Client: A phenylalanine on one of the target's loops sits among several methionines, right where my small helical binder is meant to dock. The target is the CheY-P phosphatase CheX from Eubacteriales.

Target sequence: MKQGLDVKHINPFLQSTMKIFENAAQIKLVLGKPSVAVLDFPDHILALQVGVTGDLKGQVLLVMTIDNAKTVASKMMFGMPVTELDEMSTSALSELSNMIMGNTATLFSTQSIRIDITPPMVMLGTQMHITSEAQALKVPLIFEGNELVSLYICVAKE

Starting binder: SKLTHEMFDQLLRIVLLRTSDPEEREKIRQYFEEIKERAPDGVSAEDIQEVYDYVLRAIGYISPFLRKLFEMLIRMLQ

Predicted starting complex, target first:
Amino acid sequence: MKQGLDVKHINPFLQSTMKIFENAAQIKLVLGKPSVAVLDFPDHILALQVGVTGDLKGQVLLVMTIDNAKTVASKMMFGMPVTELDEMSTSALSELSNMIMGNTATLFSTQSIRIDITPPMVMLGTQMHITSEAQALKVPLIFEGNELVSLYICVAKE
Amino acid sequence: SKLTHEMFDQLLRIVLLRTSDPEEREKIRQYFEEIKERAPDGVSAEDIQEVYDYVLRAIGYISPFLRKLFEMLIRMLQ
């Protein structure tokens, strides 16, 4: 039997993502239409993967094109040009995911839901297929009329 | 050269994401405001170094990214 997605278990991830992108990178995101998705990425992408354990179990991914990853990293570095994704820029993106997930854990704690998060993994590649036991909810995140990043929430109650 | 107050406020926003304690957050905001008051034309590299030292003491930890960000800003302003 597939586990359903509970909106109360989704909203903290969305709220945190929007808050952190705005405050750390001056990027005001607009939510796109959520959908059930598989984790298949034929294009050249960067994915920030964070594991979730505790009252919820699974993973969360922030997925973006290489060009969008450069844009986000540049904004976190006060507009410094990013021509290549190097140690500084990937550190920026990892920090972004850490702040998102830290804020998410805080929001869940106010609901008496305890989660632990893993250090983020930066994955770069083409034609990536990622497996998940929990159903994946994709939420596209829009900046200036275009998808900047997609949030994939792949968690279920433990 | 000098960091604008706008960019300094952006640095504050990033720093505040690392602590949720309301009292600690308010002390950090006040510290940034004091720097801006003494630096009306912009914040110097020396001021940014002081801010780094303050944030490390106040929060007790600085992430690898935040350390690199402070170092980048100091270098750009020298």
């Amino acid at each position: 039997m597939k586990q359903g997605l509970d909106v109360k278990h989704i909203n903290p991830f969305l709220q945190s993502t929007m808050k952190i992108f705005e405050n750390a990178a001056q990027i005001k995101l607009v939510l796109g239409k959520p959908s059930v998705a598989v984790l298949d990425f034929p294009d050249h992408i960067l994915a920030l993967q964070v594991g979730v354990t505790g009252d919820l179990k699974g993973q969360v991914l922030l997925v973006m094109t290489i060009d969008n990853a450069k844009t986000v990293a540049s904004k976190m570095m006060f507009g410094m040009p990013v021509t290549e994704l190097d140690e500084m820029s990937t550190s920026a993106l990892s920090e972004l995911s850490n702040m998102i997930m830290g804020n998410t854990a805080t929001l869940f704690s106010t609901q008496s839901i305890r989660i632990d998060i893993t250090p983020p993994m930066v994955m770069l590649g083409t034609q990536m297929h990622i497996t998940s036991e929990a159903q994946a909810l994709k939420v596209p995140l829009i900046f200036e009329g275009n998808e900047l990043v997609s949030l994939y929430i792949c968690v279920a109650k433990e | 050269s000098k960091l604008t107050h706008e960019m300094f406020d952006q640095l504050l926003r990033i720093v505040l994401l690392r602590t949720s304690d309301p009292e600690e957050r308010e002390k950090i905001r006040q510290y940034f405001e004091e720097i801006k008051e003494r630096a009306p034309d912009g914040v110097s590299a020396e001021d940014i170094q002081e801010v780094y030292d303050y944030v490390l003491r106040a929060i007790g930890y600085i992430s690898p990214f935040l350390r690199k960000l402070f170092e980048m800003l100091i270098r750009m302003l020298q």

Consultant: That is the target's Phe78, which your first and fourth helices both approach. All structures and binding effects here are computed rather than measured, and may be mistaken. Each design is compared with the template, the best binder so far.

Client: Where does I14M land relative to the starting template?

Consultant: Above it, as predicted, so it becomes the template. In the first helix, Met14 keeps isoleucine's contacts with the target's Ala24 and Phe78 and also reaches its Met99. The longer, flexible chain probably spans this hydrophobic patch better.

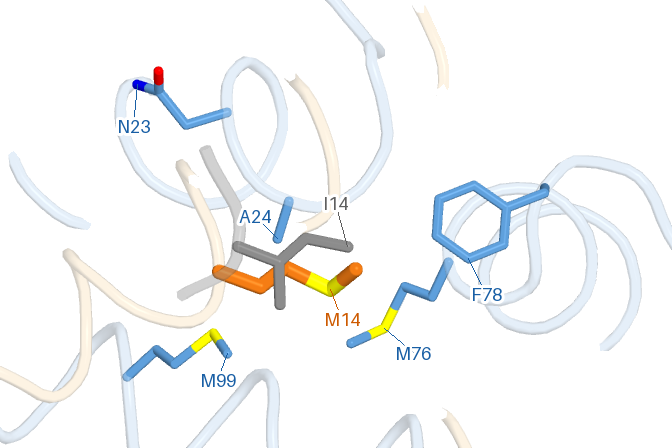
I14M near Ala24, Phe78 and Met99, with the old side chain gray, the new one orange and target residues blue. Dashes in these pictures mark polar contacts in a single prediction; the text counts only contacts that most of the models share.

Client: Do E6D, Q10H, R13Q and F65Y together improve binding?

Consultant: No, predicted binding is worse. Binder positions 10 and 13 lose hydrogen bonds to the target's backbone at Lys75 and Asn23. Tyr65, in the fourth helix, gains one to the target's Met76 backbone, but brings a hydroxyl into a largely nonpolar pocket. No single substitution can be blamed.

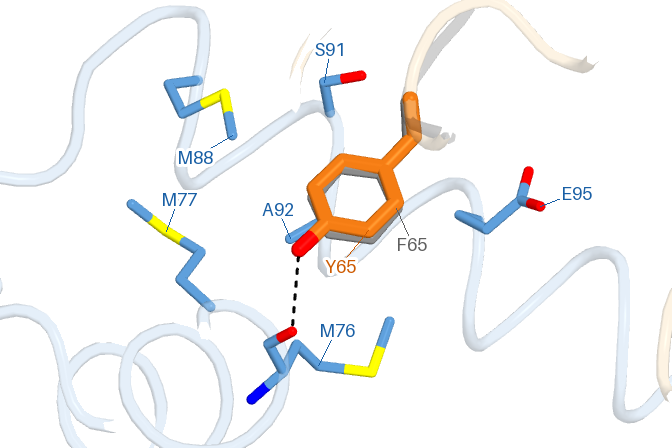
F65Y among the target's Met76, Met77, Met88 and Glu95.

Client: Is S63Q a help, a hindrance or neither?

Consultant: A predicted hindrance. Ser63, in the loop before the fourth helix, hydrogen-bonds to the target's Glu95. Glutamine merely rests against it, perhaps being too long to make that bond.

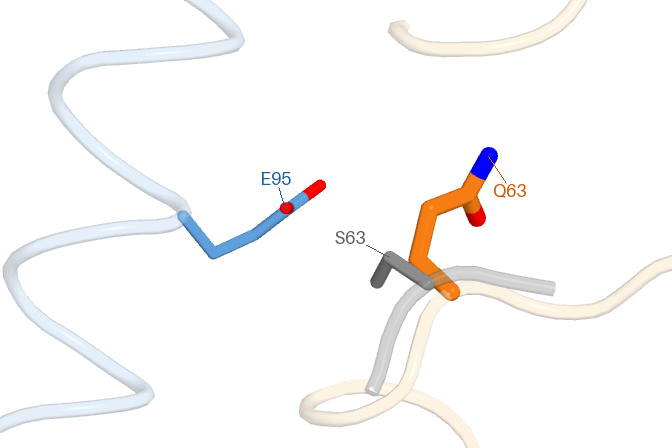
S63Q beside the target's Glu95.

Client: Estimate whether combining L11Q, R13K, L17I and L73I improves, impairs or maintains binding.

Consultant: It likely impairs it severely. Ile17 touches more of the target, but Lys13 gives up the bond to the target's Asn23 backbone. The binder's Gln10 trades two backbone bonds for one, and its Met14 leaves the target's Phe78. The damage may come from these shifts together.

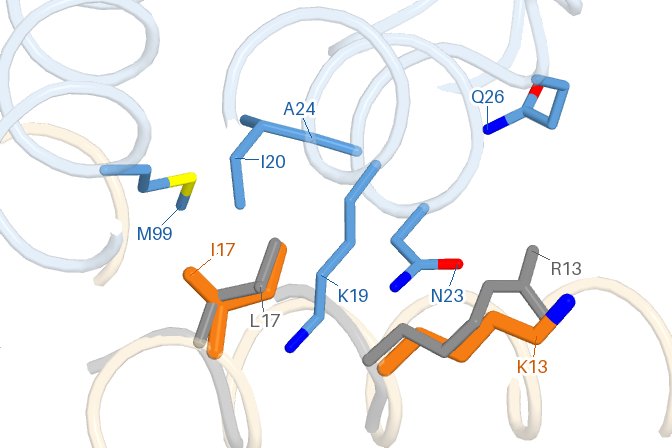
L17I and R13K near the target's Ile20, Asn23 and Ala24.

Client: With M7N, L17I, P64D and M76I, would the binder hold on more firmly?

Consultant: Yes, more firmly in the prediction, and all four enter the template. At the start of the fourth helix, Asp64 hydrogen-bonds to the target's Ser91, which proline only grazed. Asn7, Ile17 and Ile76 keep their predecessors' partners: the target's Phe78, Ile20 with Met99, and Met80, respectively. The new bond is a plausible cause, but it isn't tested alone.

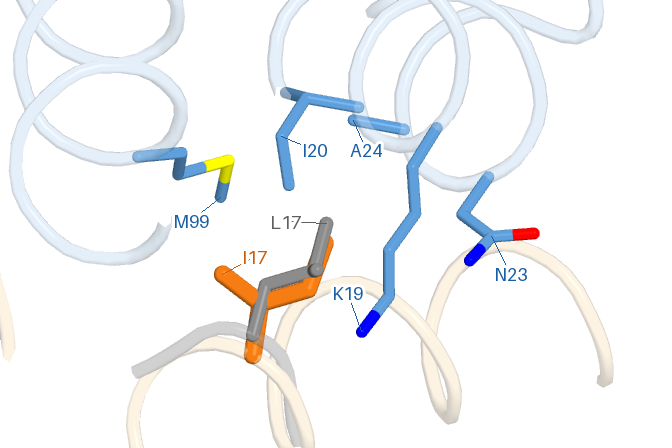
L17I near the target's Ile20 and Met99.

Client: Where does L66R fall against this template?

Consultant: Below it, by prediction. Leu66, in the fourth helix, only brushes the target's Glu95, while arginine forms a salt bridge with it. However, the binder's Met14 loses the target's Phe78 and Met99, which may outweigh that gain.

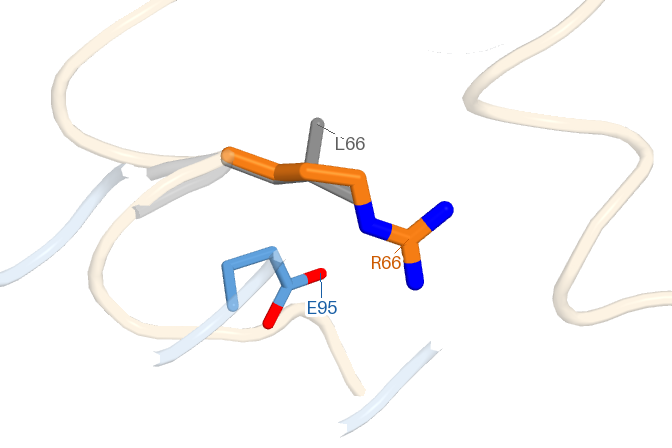
L66R beside the target's Glu95.

Client: Does Q10W improve binding?

Consultant: No, it is predicted to make it far worse. From the first helix, Gln10 hydrogen-bonds to the target's Gln26 and the backbone of Ala24 and Lys75. Tryptophan keeps only the Ala24 bond, and three nearby binder residues lose contacts. A bulky ring seems a poor replacement for an amide that can both donate and accept bonds.

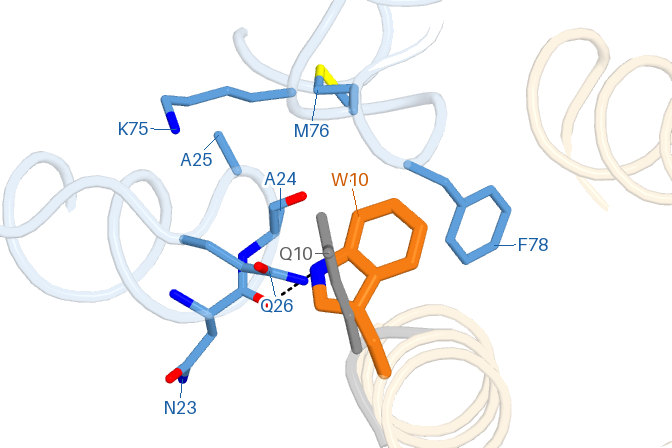
Q10W near the target's Ala24, Gln26, Lys75 and Phe78.

Client: What is your verdict on L66A?

Consultant: A hindrance, as computed. Alanine loses only a faint touch on the target's Glu95, so the contacts don't explain it. Since arginine also fares worse, Leu66 may support the binder's own packing.

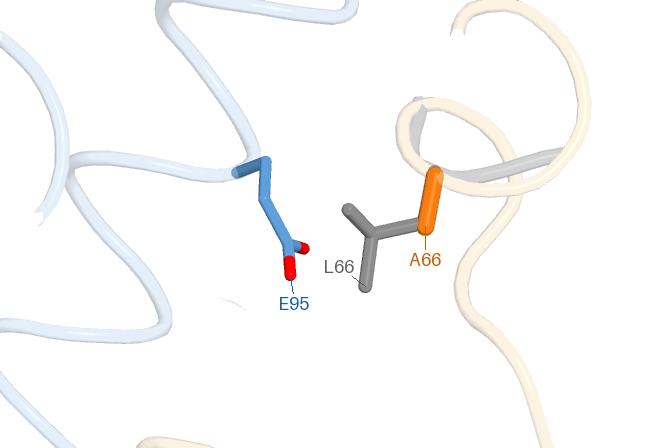
L66A near the target's Glu95.

Client: What would you estimate for E6M, Q10P, R18Y and I76K together?

Consultant: They likely impair binding. Pro10 loses all of glutamine's hydrogen bonds and may strain the helix. Tyr18 replaces a salt bridge to the target's Glu95 with a hydrogen bond, and Lys76 lets go of the target's Met80. Any of these could contribute.

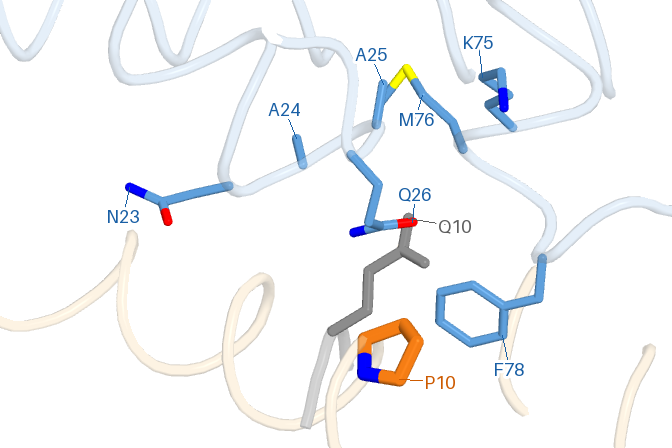
Q10P near the target's Ala24, Gln26 and Lys75.

Client: Would R13F give a firmer hold?

Consultant: No, the predicted hold is about the same, so the template stays. This first-helix position swaps its bond to the target's Asn23 backbone for ring contacts with Lys19, Ile20, Asn23 and Ala24, while the binder's Ile17 loses Ile20. Gains and losses may cancel.

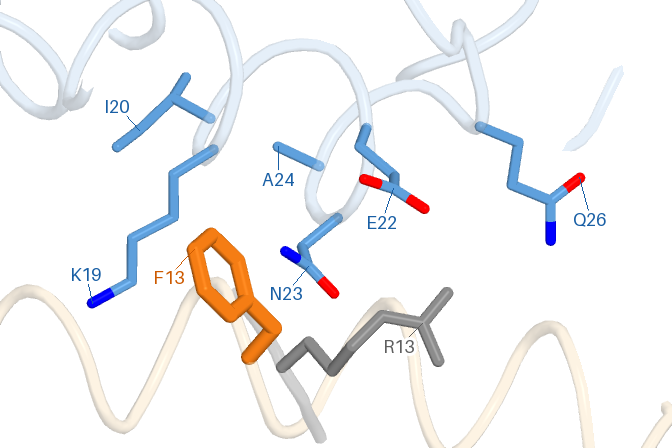
R13F beside the target's Lys19, Ile20, Asn23 and Ala24.

Client: Where does a design with L3M, I17G, R18Y and L73F land?

Consultant: Far below the template in the prediction. Gly17 has no side chain to cover the target's Ile20 and Met99, and glycine tends to loosen helices. Tyr18 again forfeits the salt bridge, and Met3 leaves the target's Phe78, although Phe73 keeps it. Their separate costs are unknown.

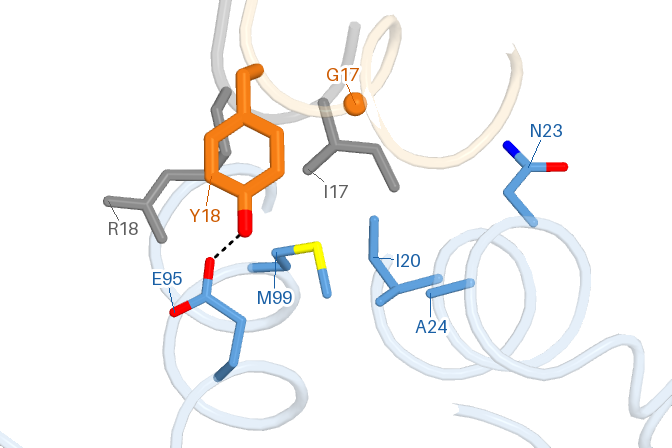
R18Y and I17G near the target's Ile20, Glu95 and Met99.

Client: Do L11D, D64E, L69Y and M72L improve binding?

Consultant: No, predicted binding is much worse, and no reliable bound arrangement emerges. In the template, Leu11 and Leu69 touch the target's Phe78, while Leu69 and Met72 meet its methionines. A charge and a larger polar ring could disrupt that cluster, but this is conjecture.

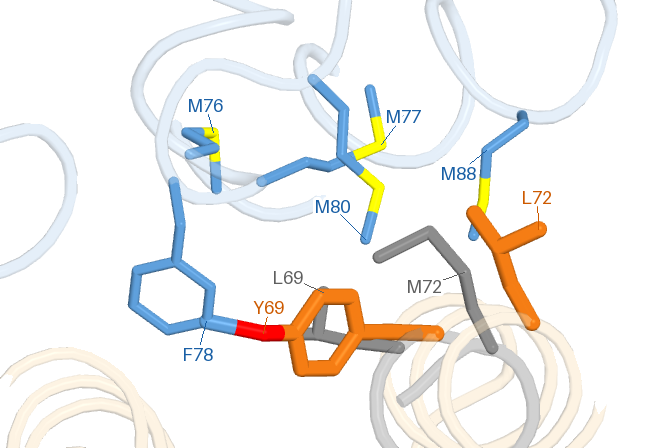
L69Y and M72L with the target's Met77, Phe78, Met80 and Met88.

Client: Does M14L help, hinder or do neither?

Consultant: It is expected to hinder. Leucine keeps the target's Ala24 and Met99 but loses Phe78, whereas the original isoleucine misses Met99. Of the three, only methionine reaches both, which probably explains its advantage.

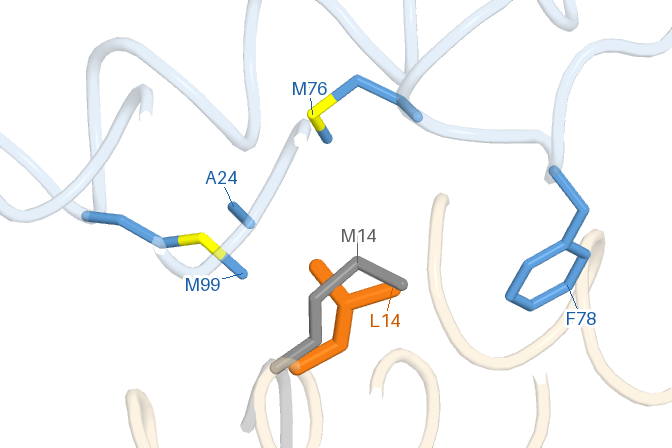
M14L among the target's Ala24, Phe78 and Met99.

Client: Can you estimate the effect of L3Y, R18K, F65L and L69S?

Consultant: They likely impair binding greatly. The modelled placement is too uncertain to read contacts from. Shrinking both Phe65 and Leu69 of the binder removes nonpolar bulk facing the target's Met77 and Met88, a possible cause, though the other two substitutions may matter.

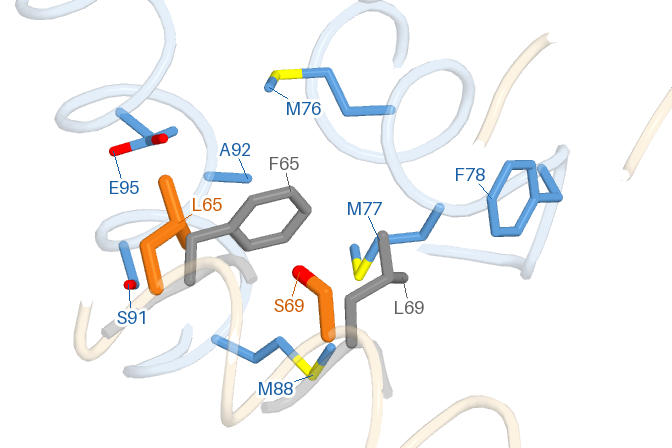
F65L and L69S laid onto the template's pose, near the target's Met77, Phe78 and Met88.

Client: Would the binder grip more firmly with R29K?

Consultant: No, about as firmly, by prediction, and the template stands. Position 29 is in the second helix, where neither side chain makes lasting contact with the target, and the charge is unchanged.

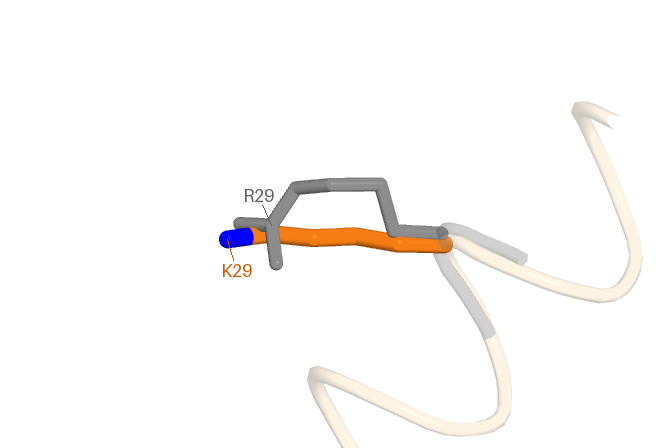
R29K, with no target residue close enough to be drawn.

Client: Where does F65S land?

Consultant: Below the template, as modelled. Phe65 fills a pocket lined by the target's Met76, Met77, Met88, Ser91, Ala92 and Glu95. Serine adds a hydrogen bond to Ser91 but abandons the methionines and Ala92, and the binder's Asp64 loses its own Ser91 bond. A small polar group apparently cannot replace the buried ring.

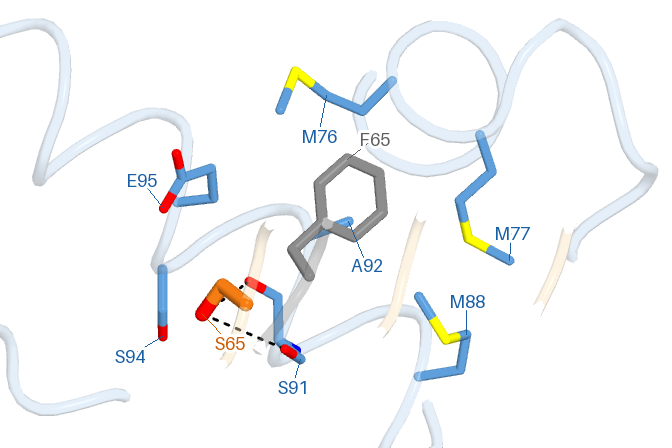
F65S among the target's Met76, Met77, Met88 and Ser91.

Client: Do N7Y, Q10Y, R13T and L66K improve binding?

Consultant: No, the prediction is worse. Tyr7 still touches the target's Phe78, but Tyr10 and Thr13 make none of their predecessors' hydrogen bonds. Lys66 gains a salt bridge to the target's Glu95 as the binder's Arg18 loses one, so that may be merely an exchange.

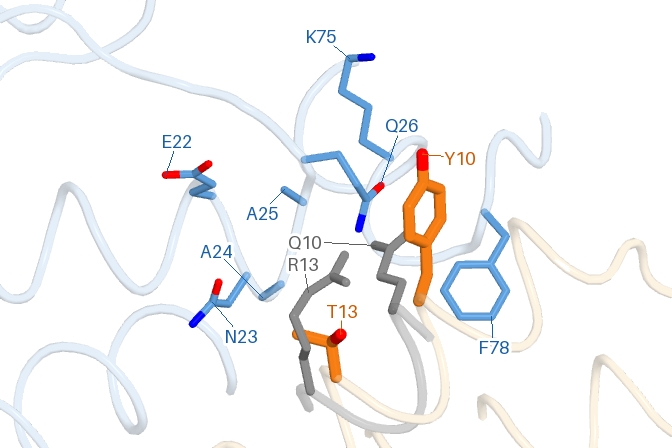
Q10Y and R13T near the target's Asn23, Ala24, Gln26 and Lys75.

Client: What is your verdict on R13Q alone?

Consultant: Neither help nor hindrance in the prediction, so the template keeps arginine. Glutamine stays against the target's Asn23 without the backbone bond. As with phenylalanine, that bond looks dispensable, suggesting the earlier design containing R13Q suffers mainly from its other substitutions.

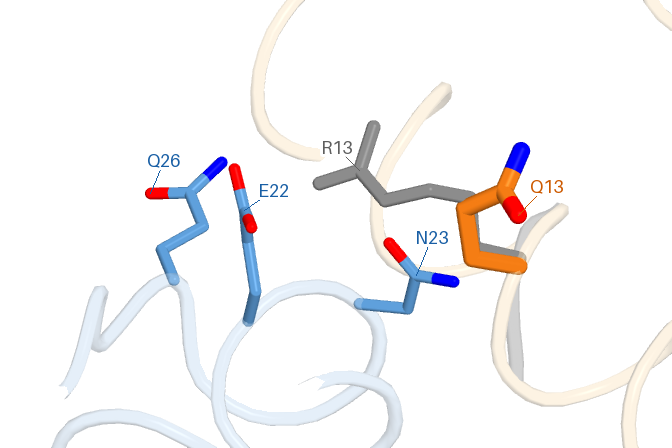
R13Q beside the target's Asn23.

Client: And your estimate for Q10K, L11A, L66G and I76T?

Consultant: They likely impair binding. Lys10 loses glutamine's hydrogen bonds, Ala11 scarcely reaches the target's Phe78, and Gly66 and Thr76 have no lasting target contact. Several small losses may add up.

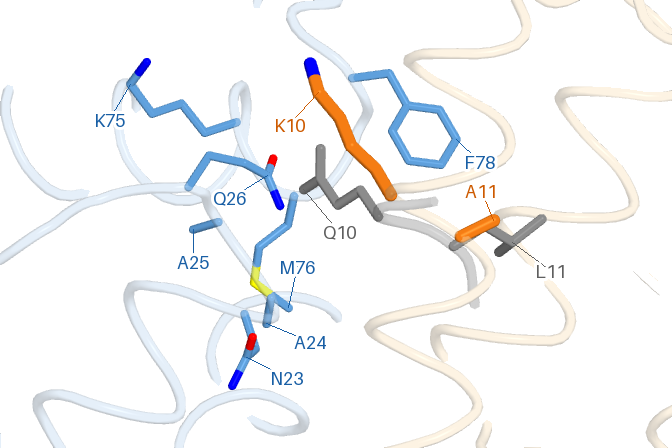
Q10K and L11A near the target's Ala24, Gln26 and Phe78.

Client: Which design is best overall?

Consultant: The one carrying I14M together with M7N, L17I, P64D and M76I. Its predicted binding is far better than the starting binder's, and its modelled interface is confident.

Final binder: SKLTHENFDQLLRMVLIRTSDPEEREKIRQYFEEIKERAPDGVSAEDIQEVYDYVLRAIGYISDFLRKLFEMLIRILQ

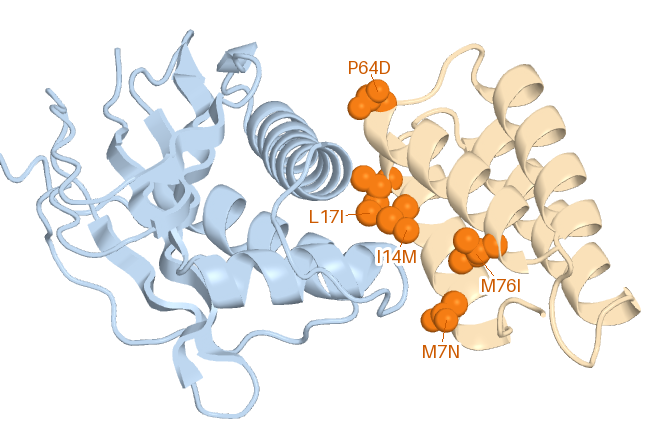
The final complex, with the target pale blue, the binder pale orange and side chains that differ from the start as orange spheres.

Client: So what does this target want from a binder?

Consultant: The predictions favor nonpolar cover for the target's Phe78 and the surrounding methionines. On the binder, that means a flexible methionine at 14 and phenylalanine in the pocket at 65. Leucines at 3, 11, 69 and 73, Met72, and isoleucines at 17 and 76 complete the cover, though these are tested only in groups.

They also favor well-placed polar groups: Gln10 bonding to the target's backbone and Gln26, and a short Ser63 bonding to its Glu95. With less direct evidence, they support binder Arg18 paired with that same Glu95, and Asp64 with the target's Ser91. The binder's Lys68 pairs with the target's Glu87 but is untested.

Binder position 13 tolerates quite different side chains, and 29 accepts lysine. The predictions argue against a bulky ring at 10, a small polar residue at 65, replacing Leu66, and adding a salt bridge or hydrogen bond at the expense of hydrophobic contact.